Interviewer: What is the target, and where is the site?

Designer: It is a leucine rich repeat variant protein from Nostoc sp. CENA543. The site spans several helices and adjoining loops.

Interviewer: The target sequence is MAKLIELAEGRSSQRAWVAIHPSLPTQILSRLAADIDSDVRLNVAINPHTPVDILVKLADDKNSKVRFHTAINPNTPSSLSQQLLSNLANDKDSMIRLHVAKFLETPVDVLVQLAQDEHSEVRRAANNNPNR

The starting binder, a nanobody, is QVQLVESGGGLVQAGGSLRLSCAASGRFQLILIAGWFRQAPGKEREFVAVVTWLSGSTDYAHSVKGRFTISRDNAKNTVYLQMNSLKPEDTAVYYCAVRVLLPGREYKTYWGQGTQVTVSS

Structure prediction before any mutation:
Amino acid sequence: MAKLIELAEGRSSQRAWVAIHPSLPTQILSRLAADIDSDVRLNVAINPHTPVDILVKLADDKNSKVRFHTAINPNTPSSLSQQLLSNLANDKDSMIRLHVAKFLETPVDVLVQLAQDEHSEVRRAANNNPNR
Amino acid sequence: QVQLVESGGGLVQAGGSLRLSCAASGRFQLILIAGWFRQAPGKEREFVAVVTWLSGSTDYAHSVKGRFTISRDNAKNTVYLQMNSLKPEDTAVYYCAVRVLLPGREYKTYWGQGTQVTVSS
């Protein structure tokens, strides 16, 4: 616990590392979710223990990678997840679209859209998704 | 379910280089995070390096920053650790760790069996 608190108050790289820790107290997660460094906020979105109220805030994050990890987080409600994935399927970054195409819970209509994507890796991932 | 295949360890003289590889295969939706940890005899396992899979963002233990580089190959589901300017203090068993998203949004961390790195002075 003391080590986790120390890392959470350190450099941005240390804060990013501690943000994915499975035992991180909610108060620390909440602070890290508002971090200026998007890598720190991203790791809060990745953390499977991040509470719903924090994830709802991260769903509006300016960084699309943060929003993607929010969409797939186990605690994110399915309706919010589907809304985020639909928007992320139009993201400029093909890596985002690729990850949307790989996610099993991505809505079928989104997968149909991604099967027509400009990027071949995205099309292949959408076509290979077992839920299409 | 998920298998990790590590390679690249061995014996090297101080100042030398090694490249570790860890390839993930099996049933998972996505890799979320991959990293390297190490454990020297009589010490606790310690963090070495991590990469966030989607973003490619990296982080390093202070003791290896500037000498070690973590990278990943998305197409091969493989994470690498390029270790340069090796020191005797880097001698340890190195473990890869890969956190994946399983069906049903279950997160699970898998660990490799470890590969010995020995740096002679």

How should I read the results?

Designer: All structures and changes in binding are computed, not measured. Numbering is sequential along each chain, without an antibody scheme. Mutations are always in the binder, and each variant is compared with the running best, initially this starting design.

Interviewer: How would binding shift with Leu54Phe and Arg105His?

Designer: It is predicted to weaken greatly, with no reliable binding position. In the starting binder, CDR2's Leu54 nestles against target Lys65, Phe68, Met95, Ile96 and His99. CDR3's Arg105 hydrogen-bonds to target Ser81 and the backbone of Asn73 and Thr76, and forms a salt bridge with Glu105. Histidine is shorter and mostly uncharged, so it probably cannot maintain that network.

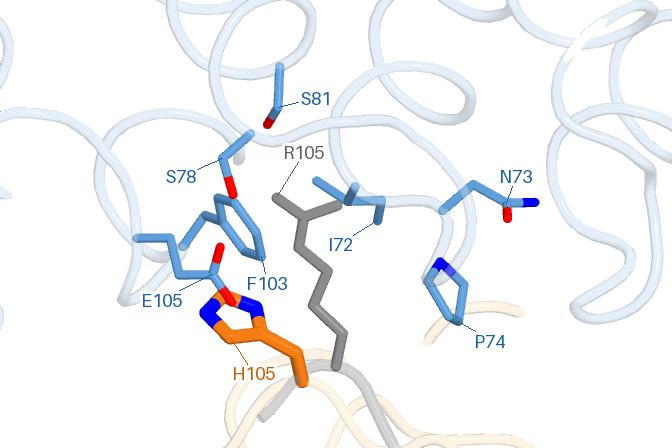
Arg105His laid onto the earlier pose near target Asn73, Ser81 and Glu105, with the old side chain gray, the new orange and the target blue. Here and below, any dashes link polar atoms that lie close in one sampled model; the text counts only contacts that most of the models share.

Interviewer: Is the variant with Gln29Trp, Ser55Val, Leu101Lys and Tyr107Val better, worse or the same?

Designer: Far worse, by prediction, and its placement is uncertain. The binder's Gln29 originally hydrogen-bonds to target Leu104's backbone, and Tyr107 to Ile46's, while Ser55 touches target Lys65. Lysine at 101 may also put a charge where leucine meets the target's hydrophobic Ile72 and Phe103.

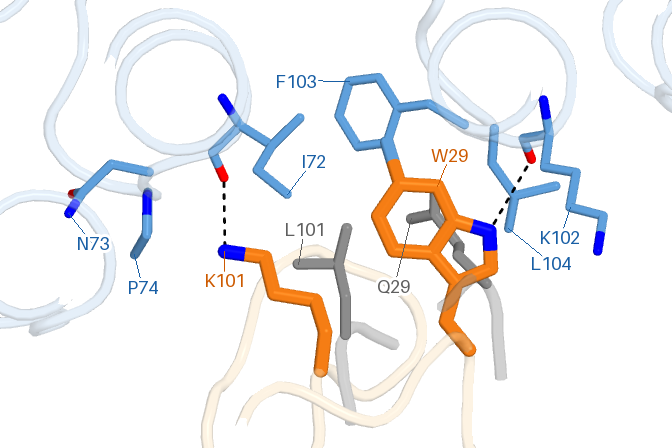
Gln29Trp and Leu101Lys near target Ile72, Phe103 and Leu104.

Interviewer: My colleague thinks Ser55Leu, Asp59Asn, Leu101Gln and Gly104Glu together bind more poorly. Is that true?

Designer: Yes, the prediction is much poorer, without a dependable pose. Binder positions 59 and 104 contribute little contact beforehand. Leucine at 55 might crowd target Lys65, and position 101 again turns polar beside a hydrophobic patch, but these effects cannot be separated.

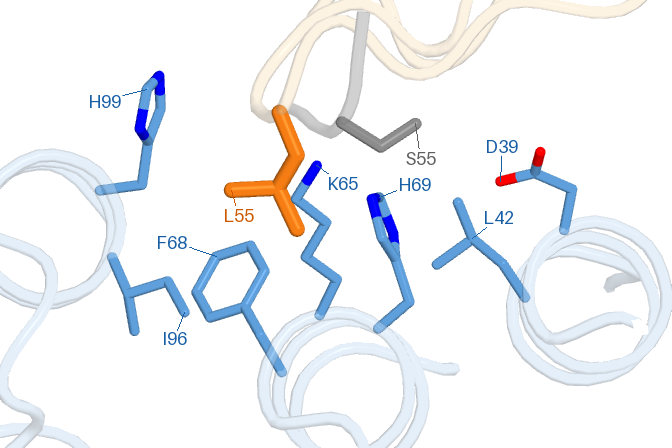
Ser55Leu near target Asp39, Leu42 and Lys65.

Interviewer: Do Leu30Ile and Arg105Ser weaken binding?

Designer: Yes, they are predicted to, and no clear pose emerges. Isoleucine keeps CDR1's position 30 hydrophobic where leucine meets target Phe68, His99 and Lys102. Serine lacks arginine's reach and charge, making it the likelier culprit.

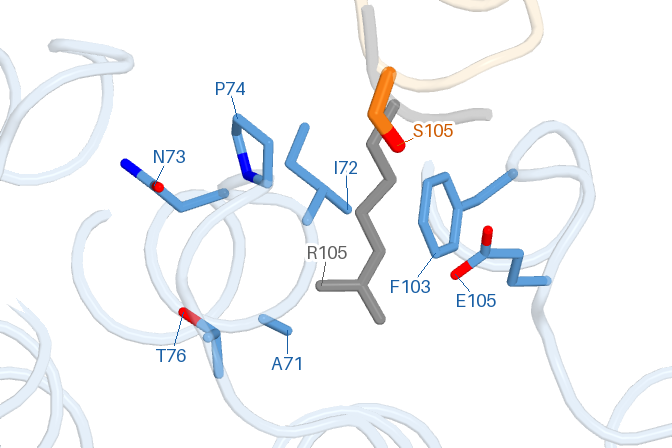
Arg105Ser near target Asn73, Thr76 and Glu105.

Interviewer: Do Gln29Trp, Ile33Leu, Val50Tyr and Ser55Glu strengthen or weaken the complex?

Designer: They are expected to weaken it sharply. The starting binder's Gln29 lies against target Phe103 and Leu104, Ile33 against Ile20, and Ser55 against Lys65, while Val50 has no lasting contact. Three side chains grow, so crowding is plausible, but there is no trustworthy pose to check.

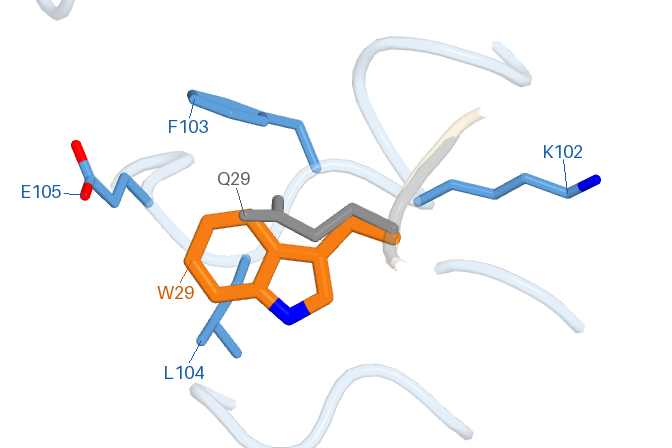
Gln29Trp near target Phe103 and Leu104.

Interviewer: Can Gln29Ser with Ser55Arg out-bind the running best?

Designer: No, it falls far short in the prediction and finds no settled position. Serine may be too short to replace glutamine against target Phe103 and Leu104, and arginine brings a positive charge toward target Lys65.

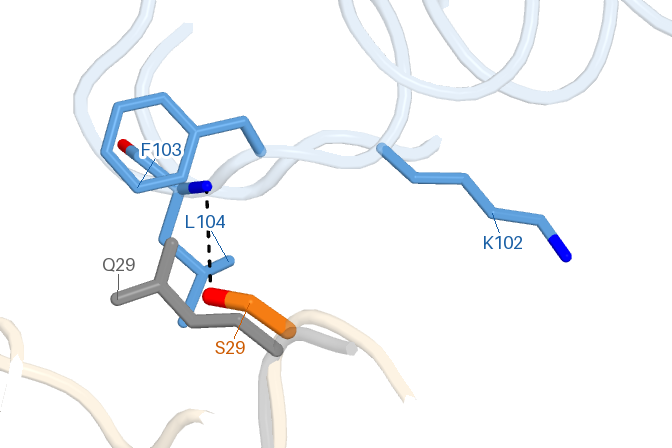
Gln29Ser near target Lys102, Phe103 and Leu104.

Interviewer: What would Leu30Trp, Leu54Gln, Asp59Thr and Arg105His do to binding?

Designer: They would probably weaken it severely, and the pose is unresolved. Both binder leucines originally touch target Phe68 and His99; one becomes bulky and the other polar. Histidine probably also forfeits the salt bridge to target Glu105.

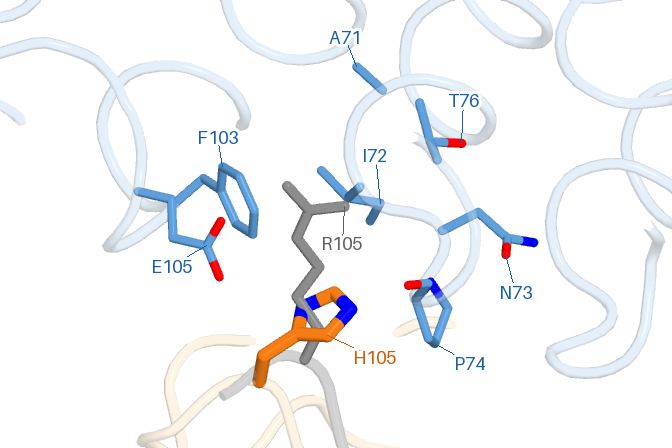
Arg105His laid onto the earlier pose near target Asn73, Thr76 and Glu105.

Interviewer: Is Gln29Met with Arg105Val better, worse or the same?

Designer: Much worse, as modelled, with no convincing placement. Neither new side chain can donate a hydrogen bond, so the original links to the target's Leu104, Asn73 and Thr76 backbone are probably at risk.

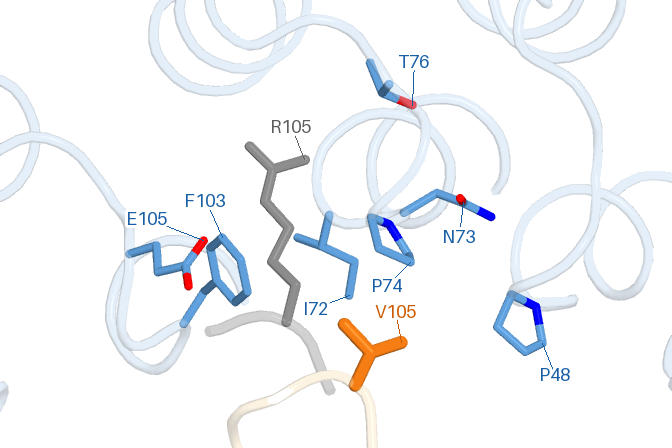
Arg105Val near target Asn73, Pro74 and Glu105.

Interviewer: Is my colleague right that Leu30Ile with Asp59Ser binds more poorly?

Designer: No, it is predicted to bind more strongly, and becomes the running best. The binder's Ile30 keeps leucine's contacts with target Phe68, His99 and Lys102. Ser59 grazes target Ser13, as aspartate does, and now Trp17 too. Such small differences don't explain the gain, though they add to the suspicion that Arg105Ser causes the earlier loss alongside Leu30Ile.

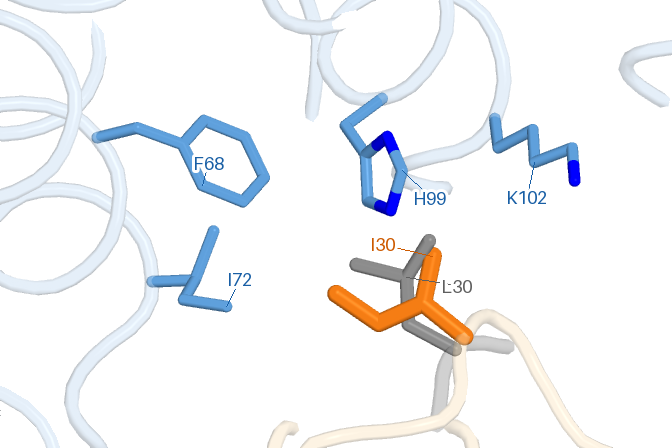
Leu30Ile near target Phe68, His99 and Lys102.

Interviewer: Do Gln29Trp and Ser57Tyr weaken binding?

Designer: Yes, substantially, in the prediction. The binder's Tyr57 trades serine's hydrogen bond to target Asp39 for one to Ser13's backbone, and touches Ala16 and Asp39. But Trp29 holds none of glutamine's contacts, Ile30 leaves target Phe68 and His99 for Phe103, and Ser55 loses target Lys65. The new contacts apparently cannot compensate for that rearrangement.

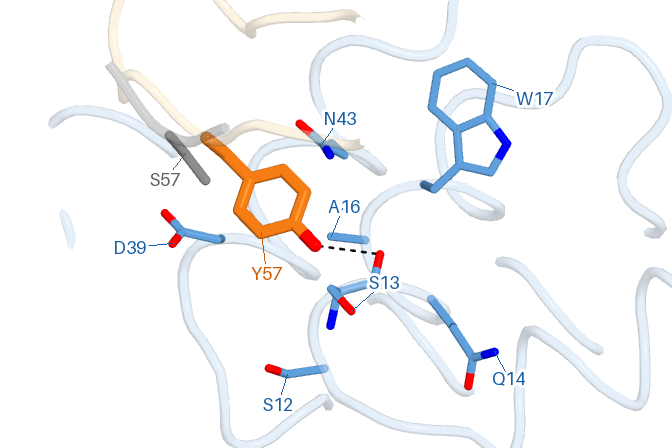
Ser57Tyr near target Ser13, Ala16 and Asp39.

Interviewer: Do Thr52His and Leu54Ala strengthen or weaken the complex?

Designer: They weaken it heavily, by prediction, leaving its arrangement uncertain. Histidine may fit poorly where threonine meets target Leu42, and alanine probably leaves a gap where leucine lies among target Phe68, Ile96 and His99.

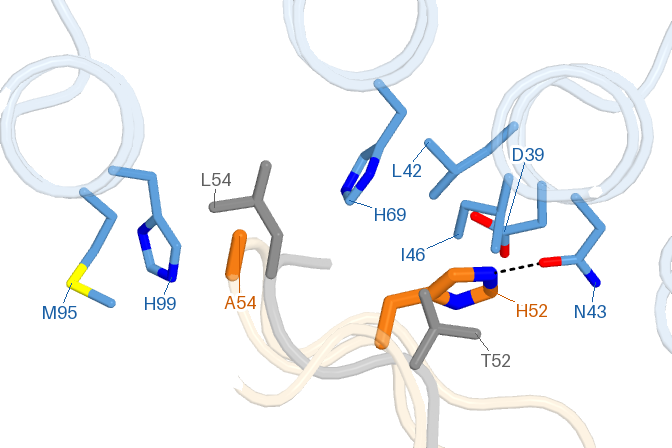
Leu54Ala and Thr52His near target Leu42, Met95 and His99.

Interviewer: Can the variant with Leu32Ile, Val50Phe, Thr52Ile and Ser57Gly out-bind the running best?

Designer: Yes, it is predicted to, and all four carry forward. The binder's Phe50 reaches target Trp17, which valine does not steadily touch. Ile52 meets target Ile46 instead of Leu42, and Ile32 brushes Ile46 and His69. Gly57 gives up the hydrogen bond to target Asp39, and binder Ile33 and Tyr107 lose packing against Ile46. The added hydrophobic contact plausibly outweighs those losses.

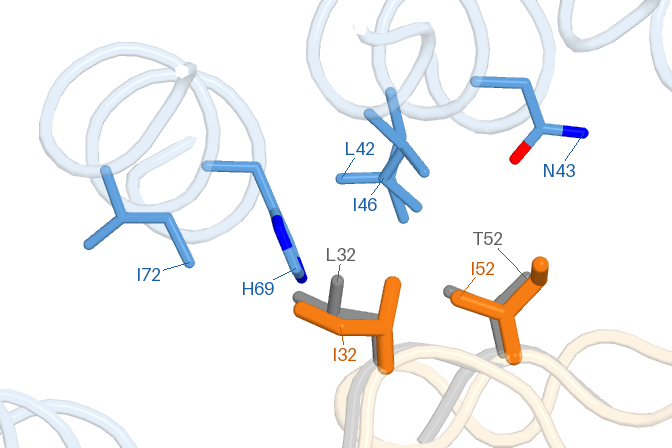
Thr52Ile and Leu32Ile near target Leu42, Ile46 and His69.

Interviewer: How would binding shift with Ile30Met, Trp53Glu, Arg99Leu and Tyr107Arg?

Designer: It would probably strengthen, making this the running best. The binder's Glu53 hydrogen-bonds to target His99, which tryptophan only skims. Arg107 keeps tyrosine's bond to target Ile46's backbone and adds one to Ile72's, though it loses Pro48. Leu99 lightly touches target Ile46, while Met30 retains only Phe68. The new hydrogen bonds may help, but no mutation is tested alone.

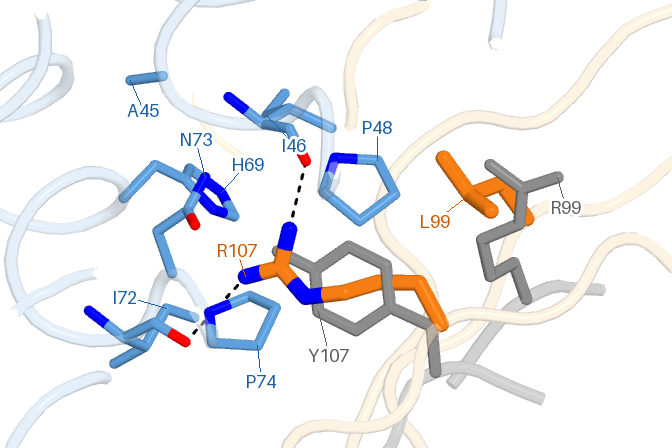
Tyr107Arg and Arg99Leu near target Ile46, Ile72 and Pro74.

Interviewer: Is the variant with Ile32Ser, Gly57Pro, Gly104Asn and Arg105Lys better, worse or the same?

Designer: Far worse, in the model, and it cannot be placed reliably. Lysine keeps the charge but lacks arginine's broad hydrogen-bonding tip, which by now engages target Ala71, Asn73 and Ser81. Serine probably sacrifices packing against target Ile46 and His69, and replacing the glycines may strain the binder's loops.

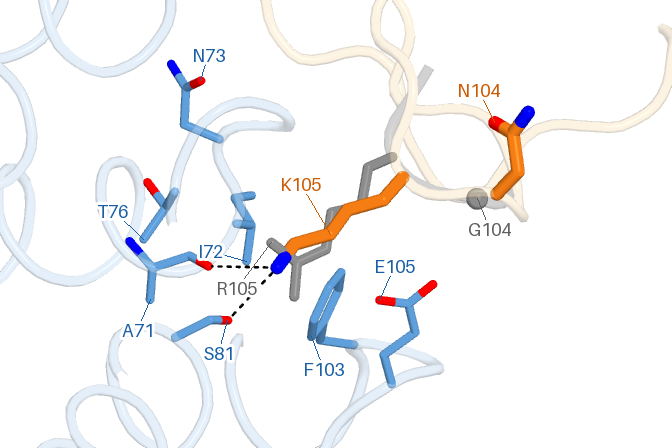
Arg105Lys and Gly104Asn near target Asn73, Ser81 and Glu105.

Interviewer: My colleague expects poorer binding from Ile32Leu, Phe50Val, Ile52Thr and Val100Ala. Do you agree?

Designer: Yes, predicted binding drops steeply. Three of these restore starting residues. The binder's Leu32 only grazes target Ile46 and His69, where isoleucine now sits firmly. Val50 keeps target Trp17 but loses Ala16, and Thr52 keeps Leu42 but loses Asp39. Position 100 makes no steady contact either way. This suggests that the isoleucines and phenylalanine help as a group.

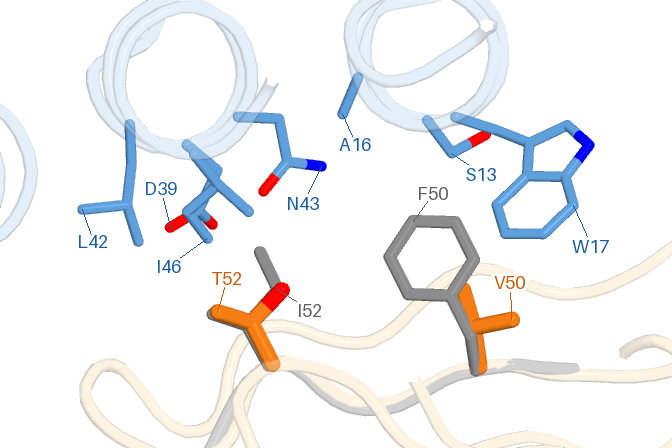
Ile52Thr and Phe50Val near target Ala16, Trp17 and Leu42.

Interviewer: Do Leu54Arg, Ser59Asp, Arg105Gly and Arg107Lys weaken binding?

Designer: Yes, a large loss is predicted, with no credible pose. Arginine at 54 puts a charge into a largely hydrophobic spot beside target Lys65, and glycine removes the side chain that pairs with target Glu105. Binder Ser59 now hydrogen-bonds to target Ser13's backbone, and Arg107 to Ile46's and Ile72's, so those links may suffer too.

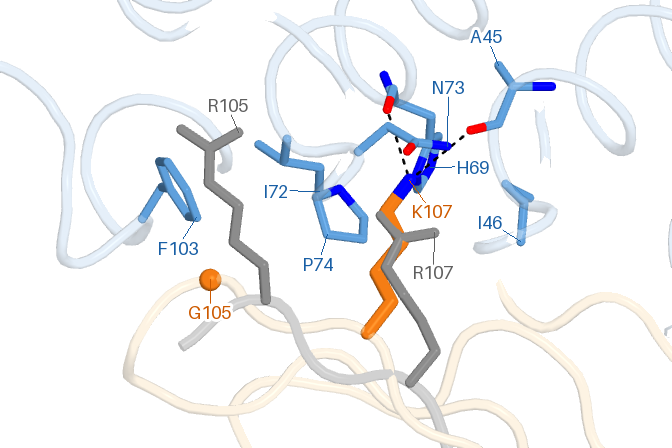
Arg107Lys and Arg105Gly near target Ile46, Ile72 and Asn73.

Interviewer: Which design is best overall?

Designer: The one carrying Leu30Met, Leu32Ile, Val50Phe, Thr52Ile, Trp53Glu, Ser57Gly, Asp59Ser, Arg99Leu and Tyr107Arg. It is predicted to bind far better than the start, with a confidently modelled interface.

Its sequence is QVQLVESGGGLVQAGGSLRLSCAASGRFQMIIIAGWFRQAPGKEREFVAFVIELSGGTSYAHSVKGRFTISRDNAKNTVYLQMNSLKPEDTAVYYCAVLVLLPGRERKTYWGQGTQVTVSS

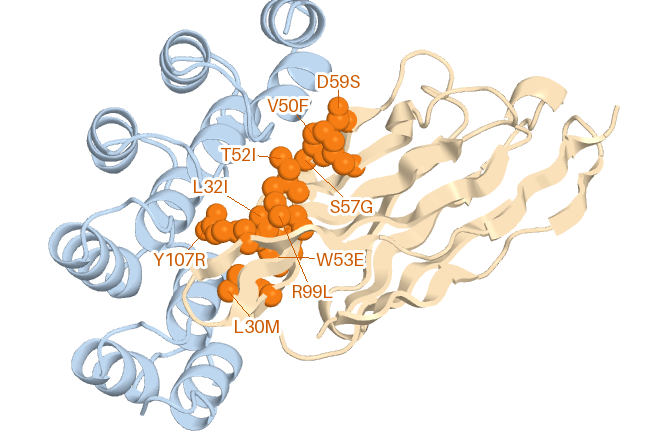
The final complex, with the target pale blue, the binder pale orange and side chains differing from the start as orange spheres.

Interviewer: So what does this target want from a binder?

Designer: The predictions favor hydrophobic side chains along its helices. Binder phenylalanines at 37, 47 and 50 gather around target Trp17, isoleucines at 32 and 33 meet Ile46, Ile52 meets Leu42, and Met30 and Leu54 meet Phe68. Binder Leu101 covers the target's loop residue Phe103.

They also favor long hydrogen-bond donors facing exposed backbone: binder Gln29 for target Leu104, Arg107 for Ile46 and Ile72, and Arg105 for Ala71 and Asn73, with its salt bridge to Glu105. In CDR2, glutamate at 53 suits target His99, and serines at 55 and 59 suit Asp39 and Ser13.

The predictions discourage replacing binder Gln29, Leu54 or Arg105, enlarging Ser55, or making Leu101 polar. Every variant doing so fares worse, although each carries other mutations too, so these remain inferences.